Student: How does an antibody grip a site where acidic side chains, an arginine and exposed backbone surround small nonpolar patches? The target is a DUF211 domain-containing protein from Pseudomonadota.

Target sequence: MIKLTRLVLDVLKPHQPNSYAFATRLAEVKPGLVVNLMVVEMDEHTHTIQLEIVGSDIPLDEIEDAINELGGSLHSIDEVQVENTTDDSSVGDA

Starting antibody Fv: VH: QVQLVQSGAEVKKPGASVKVSCKAFGYTFTSYLMHWVRQAPGQGLEWVGWINLRFGYTNYAQKFQGRVTMTRDTSISTAYMELSRLRSDDTAVYYCARQDIKHKSFFIWGQGTMVTVSS VL: DIQMTQSPSSVSASVGDRVTIACRASESIDKNLNWYQQRPGKAPQLLIYAASTLASGVPSRFSGSGSGTDFTLTINSLQPEDFATYYCQQTYDPFTTFGGGTKLEIK

A model of the two together, with the target as the first chain:
């Protein structure tokens, strides 16, 4: 089963919410997400940020929706990591 | 039906403040970003700012920083825009508009509120 | 701050004509461009989003094209109800901006 496990996103973020709040609201999209936000460049009213999102099954569409709701703009997906999870639970039990 | 209904026309003197309301019907109010856009008579559209209705975050165009305050009351599904220290060039129709989630477009607009600033 | 420049500012055309309205962004906005129609005394109505996708209920005589900095709205076979002002809007930047508008007058 293929799962999205890591994303790196290039986002233009408005002045509000601040970086802590922006990252917090994104982490709330799904339990188990880890969100790292790095400010890359600061303009007069916006910040160019890099978001790293790590999880066991990242809901990309919901992440994009949350970015839009927070007033951000997703400009590119710079890194993607997927994992093919194996079903090892059916036979291997001791 | 989904709609935005704004408060009625206002006439104000220079230096006063005005507070325009925008009530939402037919959808979950807090799930969307609300924009305010104004249009002076015979002029184009000018973006004023937006408010995140769930969390209350605001961002204003530089021109309006320090004079505009956007708020909401989620219990009555209503957004507000207050503009202070009014001057004659603030005379305009003020629209609220809901941002669509996927495409950042404004499909749903209020009917507009005329604010006239005159001595 | 991304500037949006529309041309022409006004145009006169006859029913049945093809009309093209241009919008230019001061920097690349990819396809983050919307078009609105505003009839006199009414709120704007969305015509096109993402540069070229027609909004629900919009007649097929409207089309949009472009990417980057140069965009066009085309109205094929102009109808009397198309008398209106047309605005472009960039949504690439959280501080969205509108073009100055193009007023379309029908002869």
């Amino acid at each position: 089963m293929i799962k999205l496990t890591r994303l790196v996103l290039d986002v233009l973020k408005p002045h509000q919410p601040n970086s802590y709040a922006f990252a917090t609201r994104l982490a709330e999209v799904k339990p188990g997400l880890v969100v790292n936000l790095m400010v890359v460049e600061m303009d007069e009213h916006t910040h160019t940020i890099q978001l790293e999102i790590v999880g066991s099954d990242i809901p990309l569409d919901e992440i994009e929706d949350a970015i839009n709701e927070l007033g951000g703009s997703l400009h590119s997906i710079d890194e993607v990591q997927v994992e093919n999870t194996t079903d090892d639970s059916s036979v291997g039990d001791a | 039906q989904v709609q935005l209904v704004q408060s009625g026309a206002e006439v104000k003197k220079p230096g006063a403040s005005v507070k325009v309301s925008c009530k939402a019907f037919g959808y979950t109010f807090t799930s969307y970003l609300m924009h305010w856009v104004r249009q002076a008579p015979g002029q184009g559209l000018e973006w004023v700012g937006w408010i995140n209705l769930r969390f209350g975050y605001t961002n204003y165009a530089q021109k309006f920083q320090g004079r505009v305050t956007m708020t909401r009351d989620t219990s009555i599904s209503t957004a507000y825009m207050e503009l202070s220290r009014l001057r004659s060039d603030d005379t305009a129709v003020y629209y609220c508009a809901r941002q669509d989630i996927k495409h950042k477009s404004f499909f749903i607009w209020g009917q507009g509120t005329m604010v006239t600033v005159s001595s | 701050d991304i500037q949006m420049t529309q041309s022409p500012s006004s145009v006169s055309a006859s029913v049945g004509d093809r009309v093209t309205i241009a919008c230019r962004a001061s920097e690349s906005i990819d396809k983050n461009l919307n078009w609105y129609q505003q009839r006199p005394g009414k709120a704007p109505q969305l015509l096109i989003y993402a540069a070229s996708t027609l909004a629900s209920g919009v007649p097929s005589r409207f089309s949009g094209s472009g990417s980057g900095t140069d965009f066009t709205l085309t109205i094929n076979s102009l109808q009397p109800e198309d008398f209106a002002t047309y605005y472009c809007q960039q949504t690439y930047d959280p501080f969205t901006t509108f073009g100055g508008g193009t007023k379309l007058e029908i002869k």

Tutor: It has to cover the nonpolar patches while finding partners for the polar groups it buries. All structures and binding outcomes here are computed, not measured. HC and LC mark the antibody's heavy and light chains, each numbered sequentially.

Student: What does HC F55Y + HC T58M do?

Tutor: HC Phe55 rests against target Arg25 and Leu70, and the HC Thr58 backbone hydrogen-bonds to target Gln16. The pair is predicted to improve binding and becomes the working design. Both replacements keep those contacts, while HC Tyr57 leaves target Ala21, so the contacts do not explain the gain.

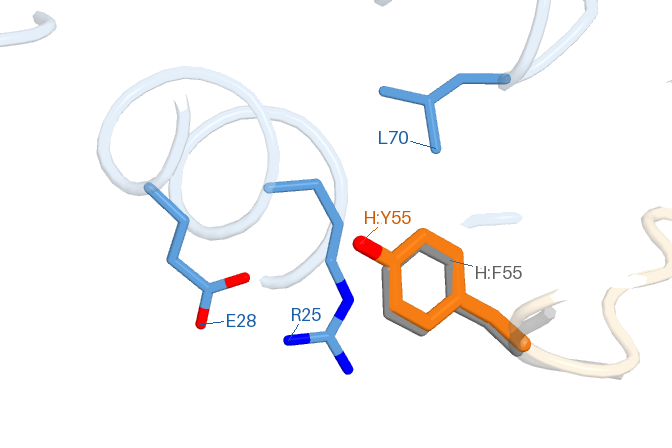
HC F55Y near target Arg25, Glu28 and Leu70, with the old side chain gray, the new one orange and target residues blue. Dashes in these pictures mark polar contacts in a single prediction; some don't hold up in repeat predictions, and the text doesn't count them.

Student: And HC N52D + LC P94L?

Tutor: HC Asn52 hydrogen-bonds to the target's Glu69 backbone, and LC Pro94 sits against target Leu12, Pro14 and Thr46. The modelled interface deteriorates sharply. The leucine additionally reaches target Lys13 and Gly72, but the aspartate loses the hydrogen bond and the antibody shifts, breaking contacts that include HC Arg54's salt bridge to target Glu69. Repulsion between the acids may contribute, though neither mutation is isolated.

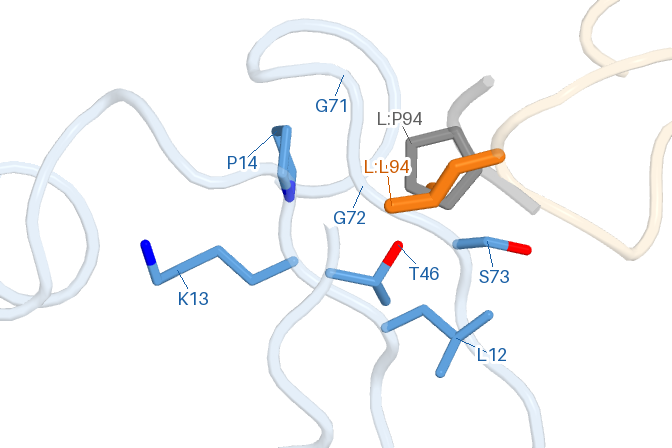
LC P94L near target Leu12, Lys13, Pro14, Thr46 and Gly72.

Student: What about HC Y57F + LC Y92I?

Tutor: HC Tyr57 touches target Pro17 and Leu70 and hydrogen-bonds to Arg25. LC Tyr92 bonds through its backbone to target Ser73 and His75, and through its side chain to His75. This variant is predicted to impair binding greatly. The phenylalanine retains only Pro17, while the isoleucine keeps the Ser73 bond and touches His75 without bonding to it. Lost hydrogen bonds are a plausible cause.

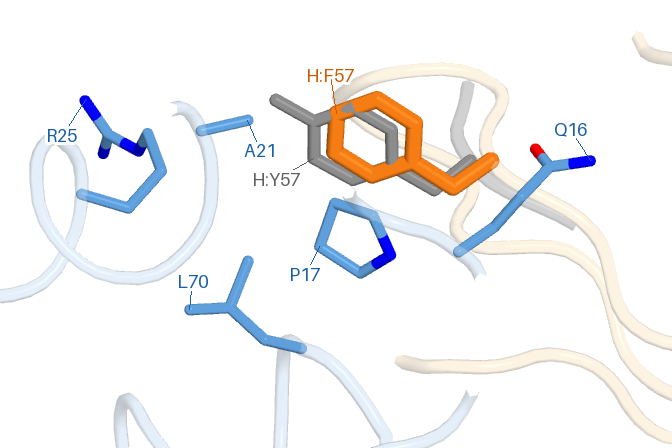
HC Y57F near target Pro17, Arg25 and Leu70.

Student: And HC Y57F alone, removing the hydroxyl that meets target Arg25?

Tutor: The modelled interface deteriorates, though less severely. Again only the target Pro17 contact survives, suggesting that the hydroxyl helps hold the ring against Leu70. The comparison also implies that LC Y92I adds harm in the paired variant.

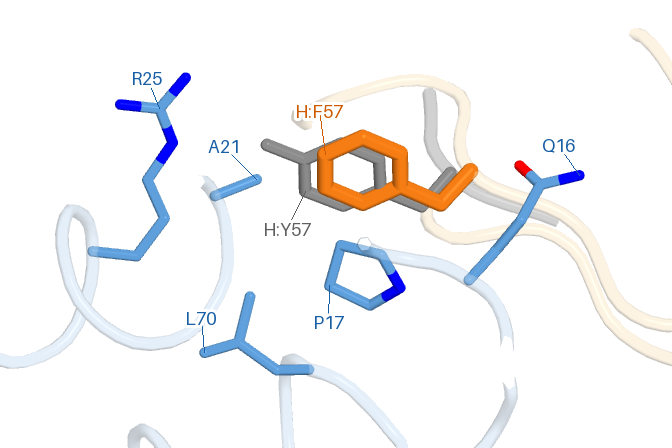
HC Y57F with target Gln16, Pro17, Ala21, Arg25 and Leu70.

Student: How does HC I101F fare?

Tutor: HC Ile101 leans on target Asp65, and its backbone hydrogen-bonds to Asn68. Phenylalanine is predicted to impair binding. It still touches Asp65, but the backbone bond disappears, as does HC Lys102's packing against Asp65. The bulkier ring may displace the loop.

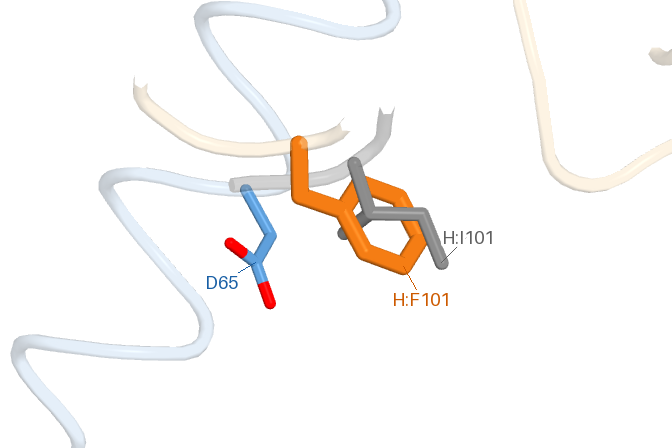
HC I101F beside target Asp65.

Student: What happens with HC R54N + HC I101A?

Tutor: The arginine forms a salt bridge with target Glu69, and the isoleucine meets Asp65 and Asn68. With both replaced, the modelled interface deteriorates. The asparagine finds no lasting partner, and the alanine keeps only the Asn68 bond. New hydrogen bonds, from HC Gln62 to target His45 and HC Lys102 to target Asn68, apparently cannot offset the lost charge pairing and packing.

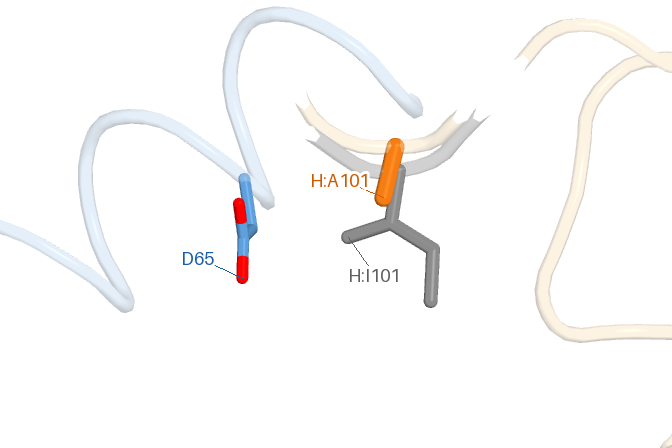
HC I101A beside target Asp65.

Student: And HC Y57R + LC Y92F?

Tutor: These tyrosines hydrogen-bond to target Arg25 and His75, respectively. Replacing them is predicted to impair binding severely. The antibody cannot be placed reliably, so its new contacts are unknown. An arginine facing target Arg25 could be repelled, but that is conjecture.

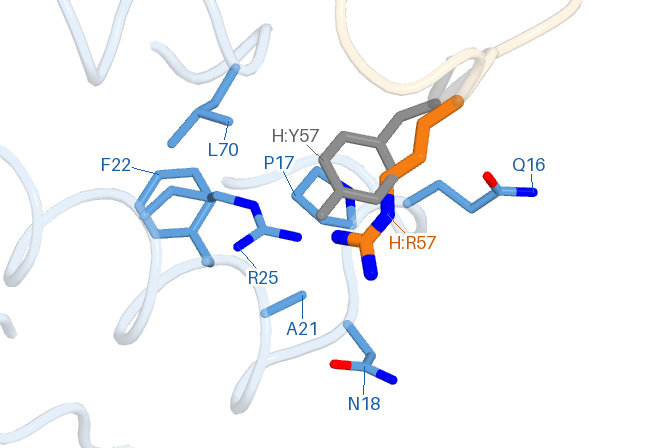
HC Y57R, laid onto the working design's pose, near target Pro17, Arg25 and Leu70.

Student: What does HC Y55K do?

Tutor: HC Tyr55 lies against target Arg25 and Leu70. With lysine, the modelled interface deteriorates greatly, and no dependable arrangement emerges. Both phenylalanine and tyrosine fit here, so the site probably prefers a flat ring to a flexible cation beside its arginine.

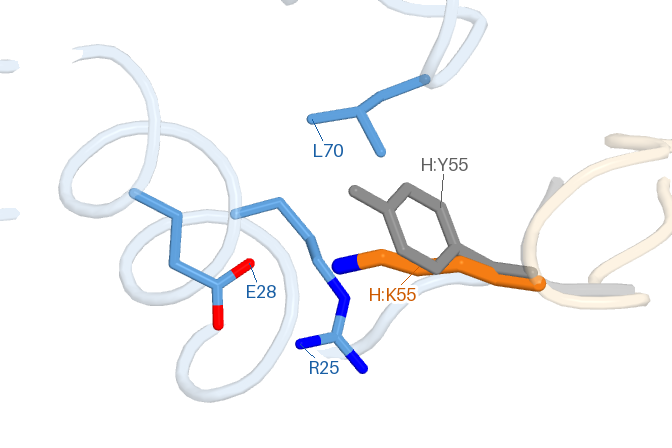
HC Y55K, overlaid on the working design's pose, near target Arg25, Glu28 and Leu70.

Student: How about HC Y57I + HC I101N?

Tutor: The tyrosine spans target Pro17, Arg25 and Leu70, while HC Ile101 contacts target Asp65 and Asn68. This pair is predicted to impair binding markedly. HC Ile57 reaches only target Gln16 and Pro17. HC Asn101 preserves its predecessor's contacts, although HC Lys102 loses its packing on target Asp65. Target Arg25 now lacks its hydroxyl partner and lies near the positive HC Arg54, which likely contributes.

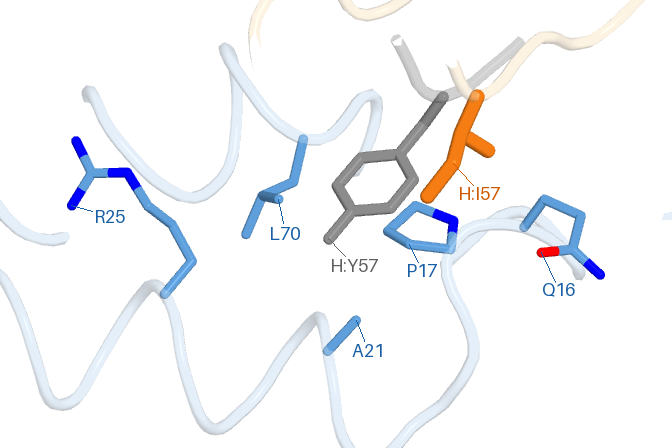
HC Y57I near target Gln16, Pro17, Arg25 and Leu70.

Student: And HC L33Y + HC M58T?

Tutor: HC Leu33 touches target Glu69, and the HC Met58 backbone bonds to target Gln16. The modelled interface deteriorates sharply. The tyrosine hydrogen-bonds to the target backbone at Glu69, Leu70 and Gly71, but the threonine only grazes Gln16, and HC Gln99 loses its bond to target Asn68. Added contacts need not help, and these do not reveal which mutation is responsible.

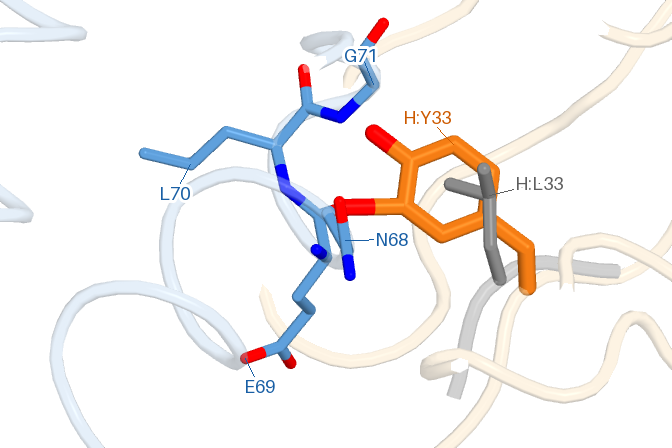
HC L33Y near target Asn68, Glu69, Leu70 and Gly71.

Student: What about HC L33N, replacing that same leucine against target Glu69?

Tutor: It is predicted to improve binding and joins the working design. The asparagine hydrogen-bonds to the Glu69 backbone, while HC Trp50 gains contact with target Leu70 and HC Asn59 with target Pro14. HC Gln99 loses its bond here too, so that loss alone hardly explains the previous variant. A compact amide may satisfy this backbone without crowding it.

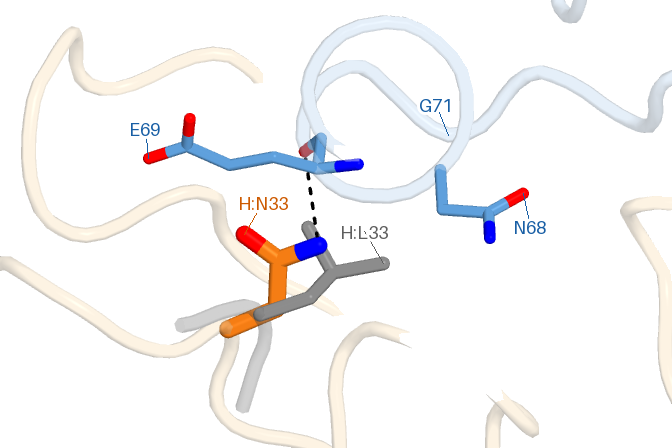
HC L33N near target Asn68, Glu69 and Gly71.

Student: How does HC Y55V + LC Y92F fare?

Tutor: HC Tyr55 covers target Arg25 and Leu70, and LC Tyr92 engages target Ser73 and His75. The modelled interface deteriorates severely, leaving the placement too uncertain to read contacts. Valine may be too short, and phenylalanine lacks a hydroxyl for His75, but their effects cannot be separated.

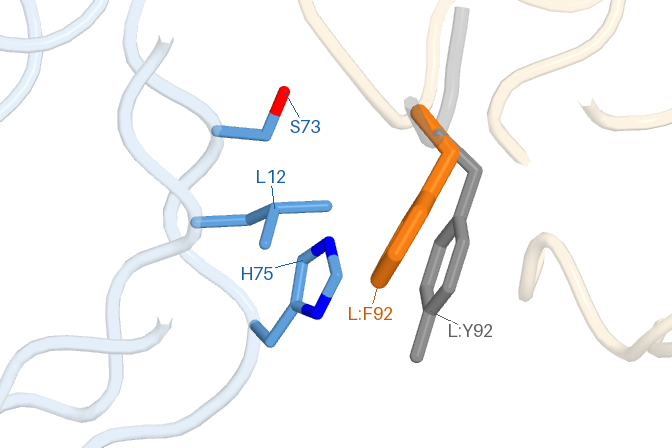
LC Y92F, laid onto the working design's pose, near target Leu12, Ser73 and His75.

Student: And LC D93S + LC F95L?

Tutor: LC Asp93 only brushes target Leu12, Thr46 and Ser73, while LC Phe95 rests on target His45 and Thr46. Predicted binding is essentially unchanged, so the working design stays. The serine is equally peripheral, and the leucine keeps only His45, suggesting that the ring's contact with Thr46 is dispensable.

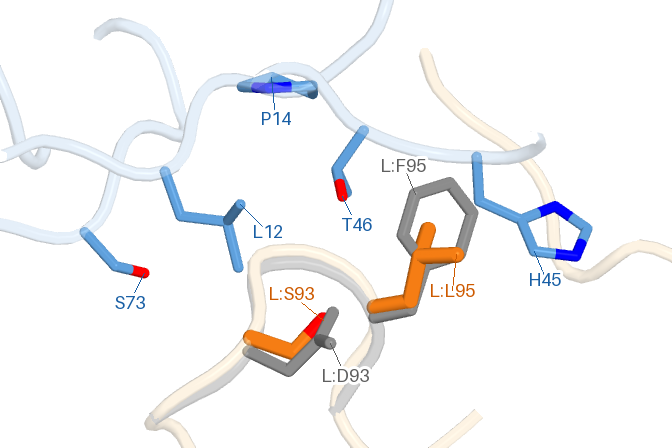
LC D93S + LC F95L near target Leu12, His45, Thr46 and Ser73.

Student: What happens with HC W50P + HC F107G?

Tutor: HC Trp50 lies against target Leu70 and Gly71, whereas HC Phe107 has no persistent target contact. The modelled interface improves, and both mutations enter the working design. Neither new residue steadily touches the target. HC Asn59 gains packing against target Gln16, while HC Met58 loses its bond there. These contacts do not explain the gain, and neither mutation can take sole credit.

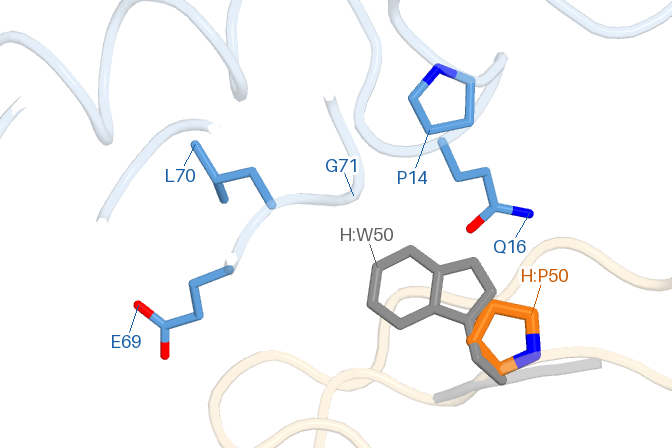
HC W50P near target Pro14, Gln16, Leu70 and Gly71.

Student: And HC Y57D + HC I101G?

Tutor: HC Tyr57 now touches target Gln16, Pro17 and Leu70 and bonds to Arg25, while HC Ile101 still meets target Asp65 and Asn68. The variant is predicted to impair binding greatly. The aspartate forms a salt bridge with Arg25 but packs only against Pro17. The glycine loses both contacts, and HC Lys102 loses its salt bridge to target Asp65. The new charge pair seemingly cannot repay the lost packing and a possibly looser loop.

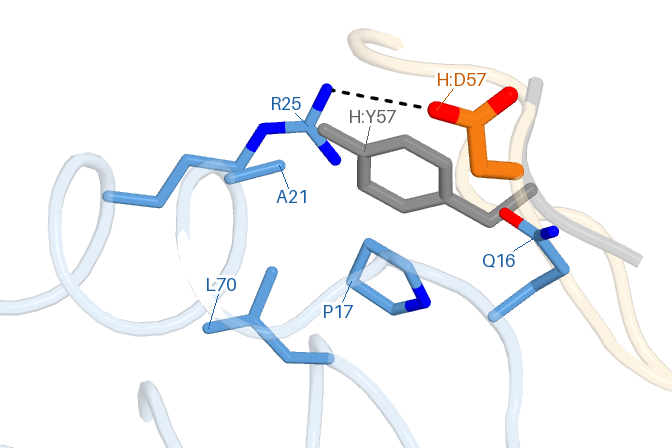
HC Y57D near target Gln16, Pro17, Arg25 and Leu70.

Student: Which design ranks best overall?

Tutor: The one carrying HC L33N + HC W50P + HC F55Y + HC T58M + HC F107G, a combination predicted to improve binding greatly over the start.

Its sequence: VH: QVQLVQSGAEVKKPGASVKVSCKAFGYTFTSYNMHWVRQAPGQGLEWVGPINLRYGYMNYAQKFQGRVTMTRDTSISTAYMELSRLRSDDTAVYYCARQDIKHKSFGIWGQGTMVTVSS VL: DIQMTQSPSSVSASVGDRVTIACRASESIDKNLNWYQQRPGKAPQLLIYAASTLASGVPSRFSGSGSGTDFTLTINSLQPEDFATYYCQQTYDPFTTFGGGTKLEIK

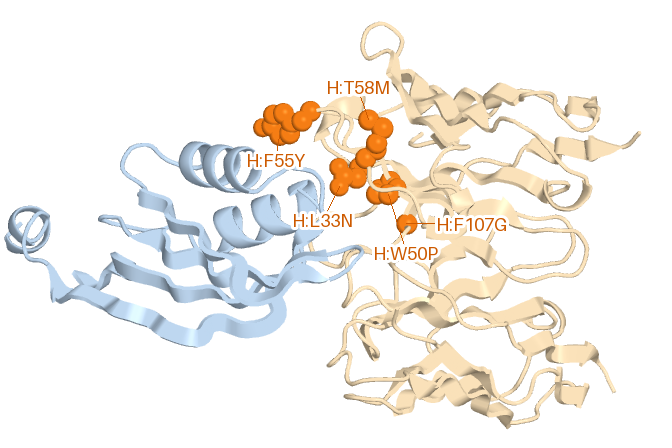
The whole final complex, with the target pale blue, the antibody pale orange and side chains that differ from the start as orange spheres.

Student: So what does this target want from a binder?

Tutor: The predictions favor aromatic rings at HC 55 and HC 57 over target Arg25 and Leu70, with a tyrosine hydroxyl at HC 57. Around target Glu69, they favor small neutral amides at HC 33 and HC 52 for its backbone and HC Arg54 for its charge. HC Ile101 and HC Lys102 suit target Asp65 and Asn68, while LC Tyr92 suits target Ser73 and His75. Support for HC 52, HC 54 and LC 92 comes from paired mutations, and for HC 102 from contacts alone.

LC 93 and LC 95 appear tolerant, and the large rings at HC 50 and HC 107 are dispensable together. The predictions argue against positive charge at HC 55, replacing HC Tyr57 or adding bulk at HC 101, and more tentatively against an acid at HC 52 or a large ring at HC 33.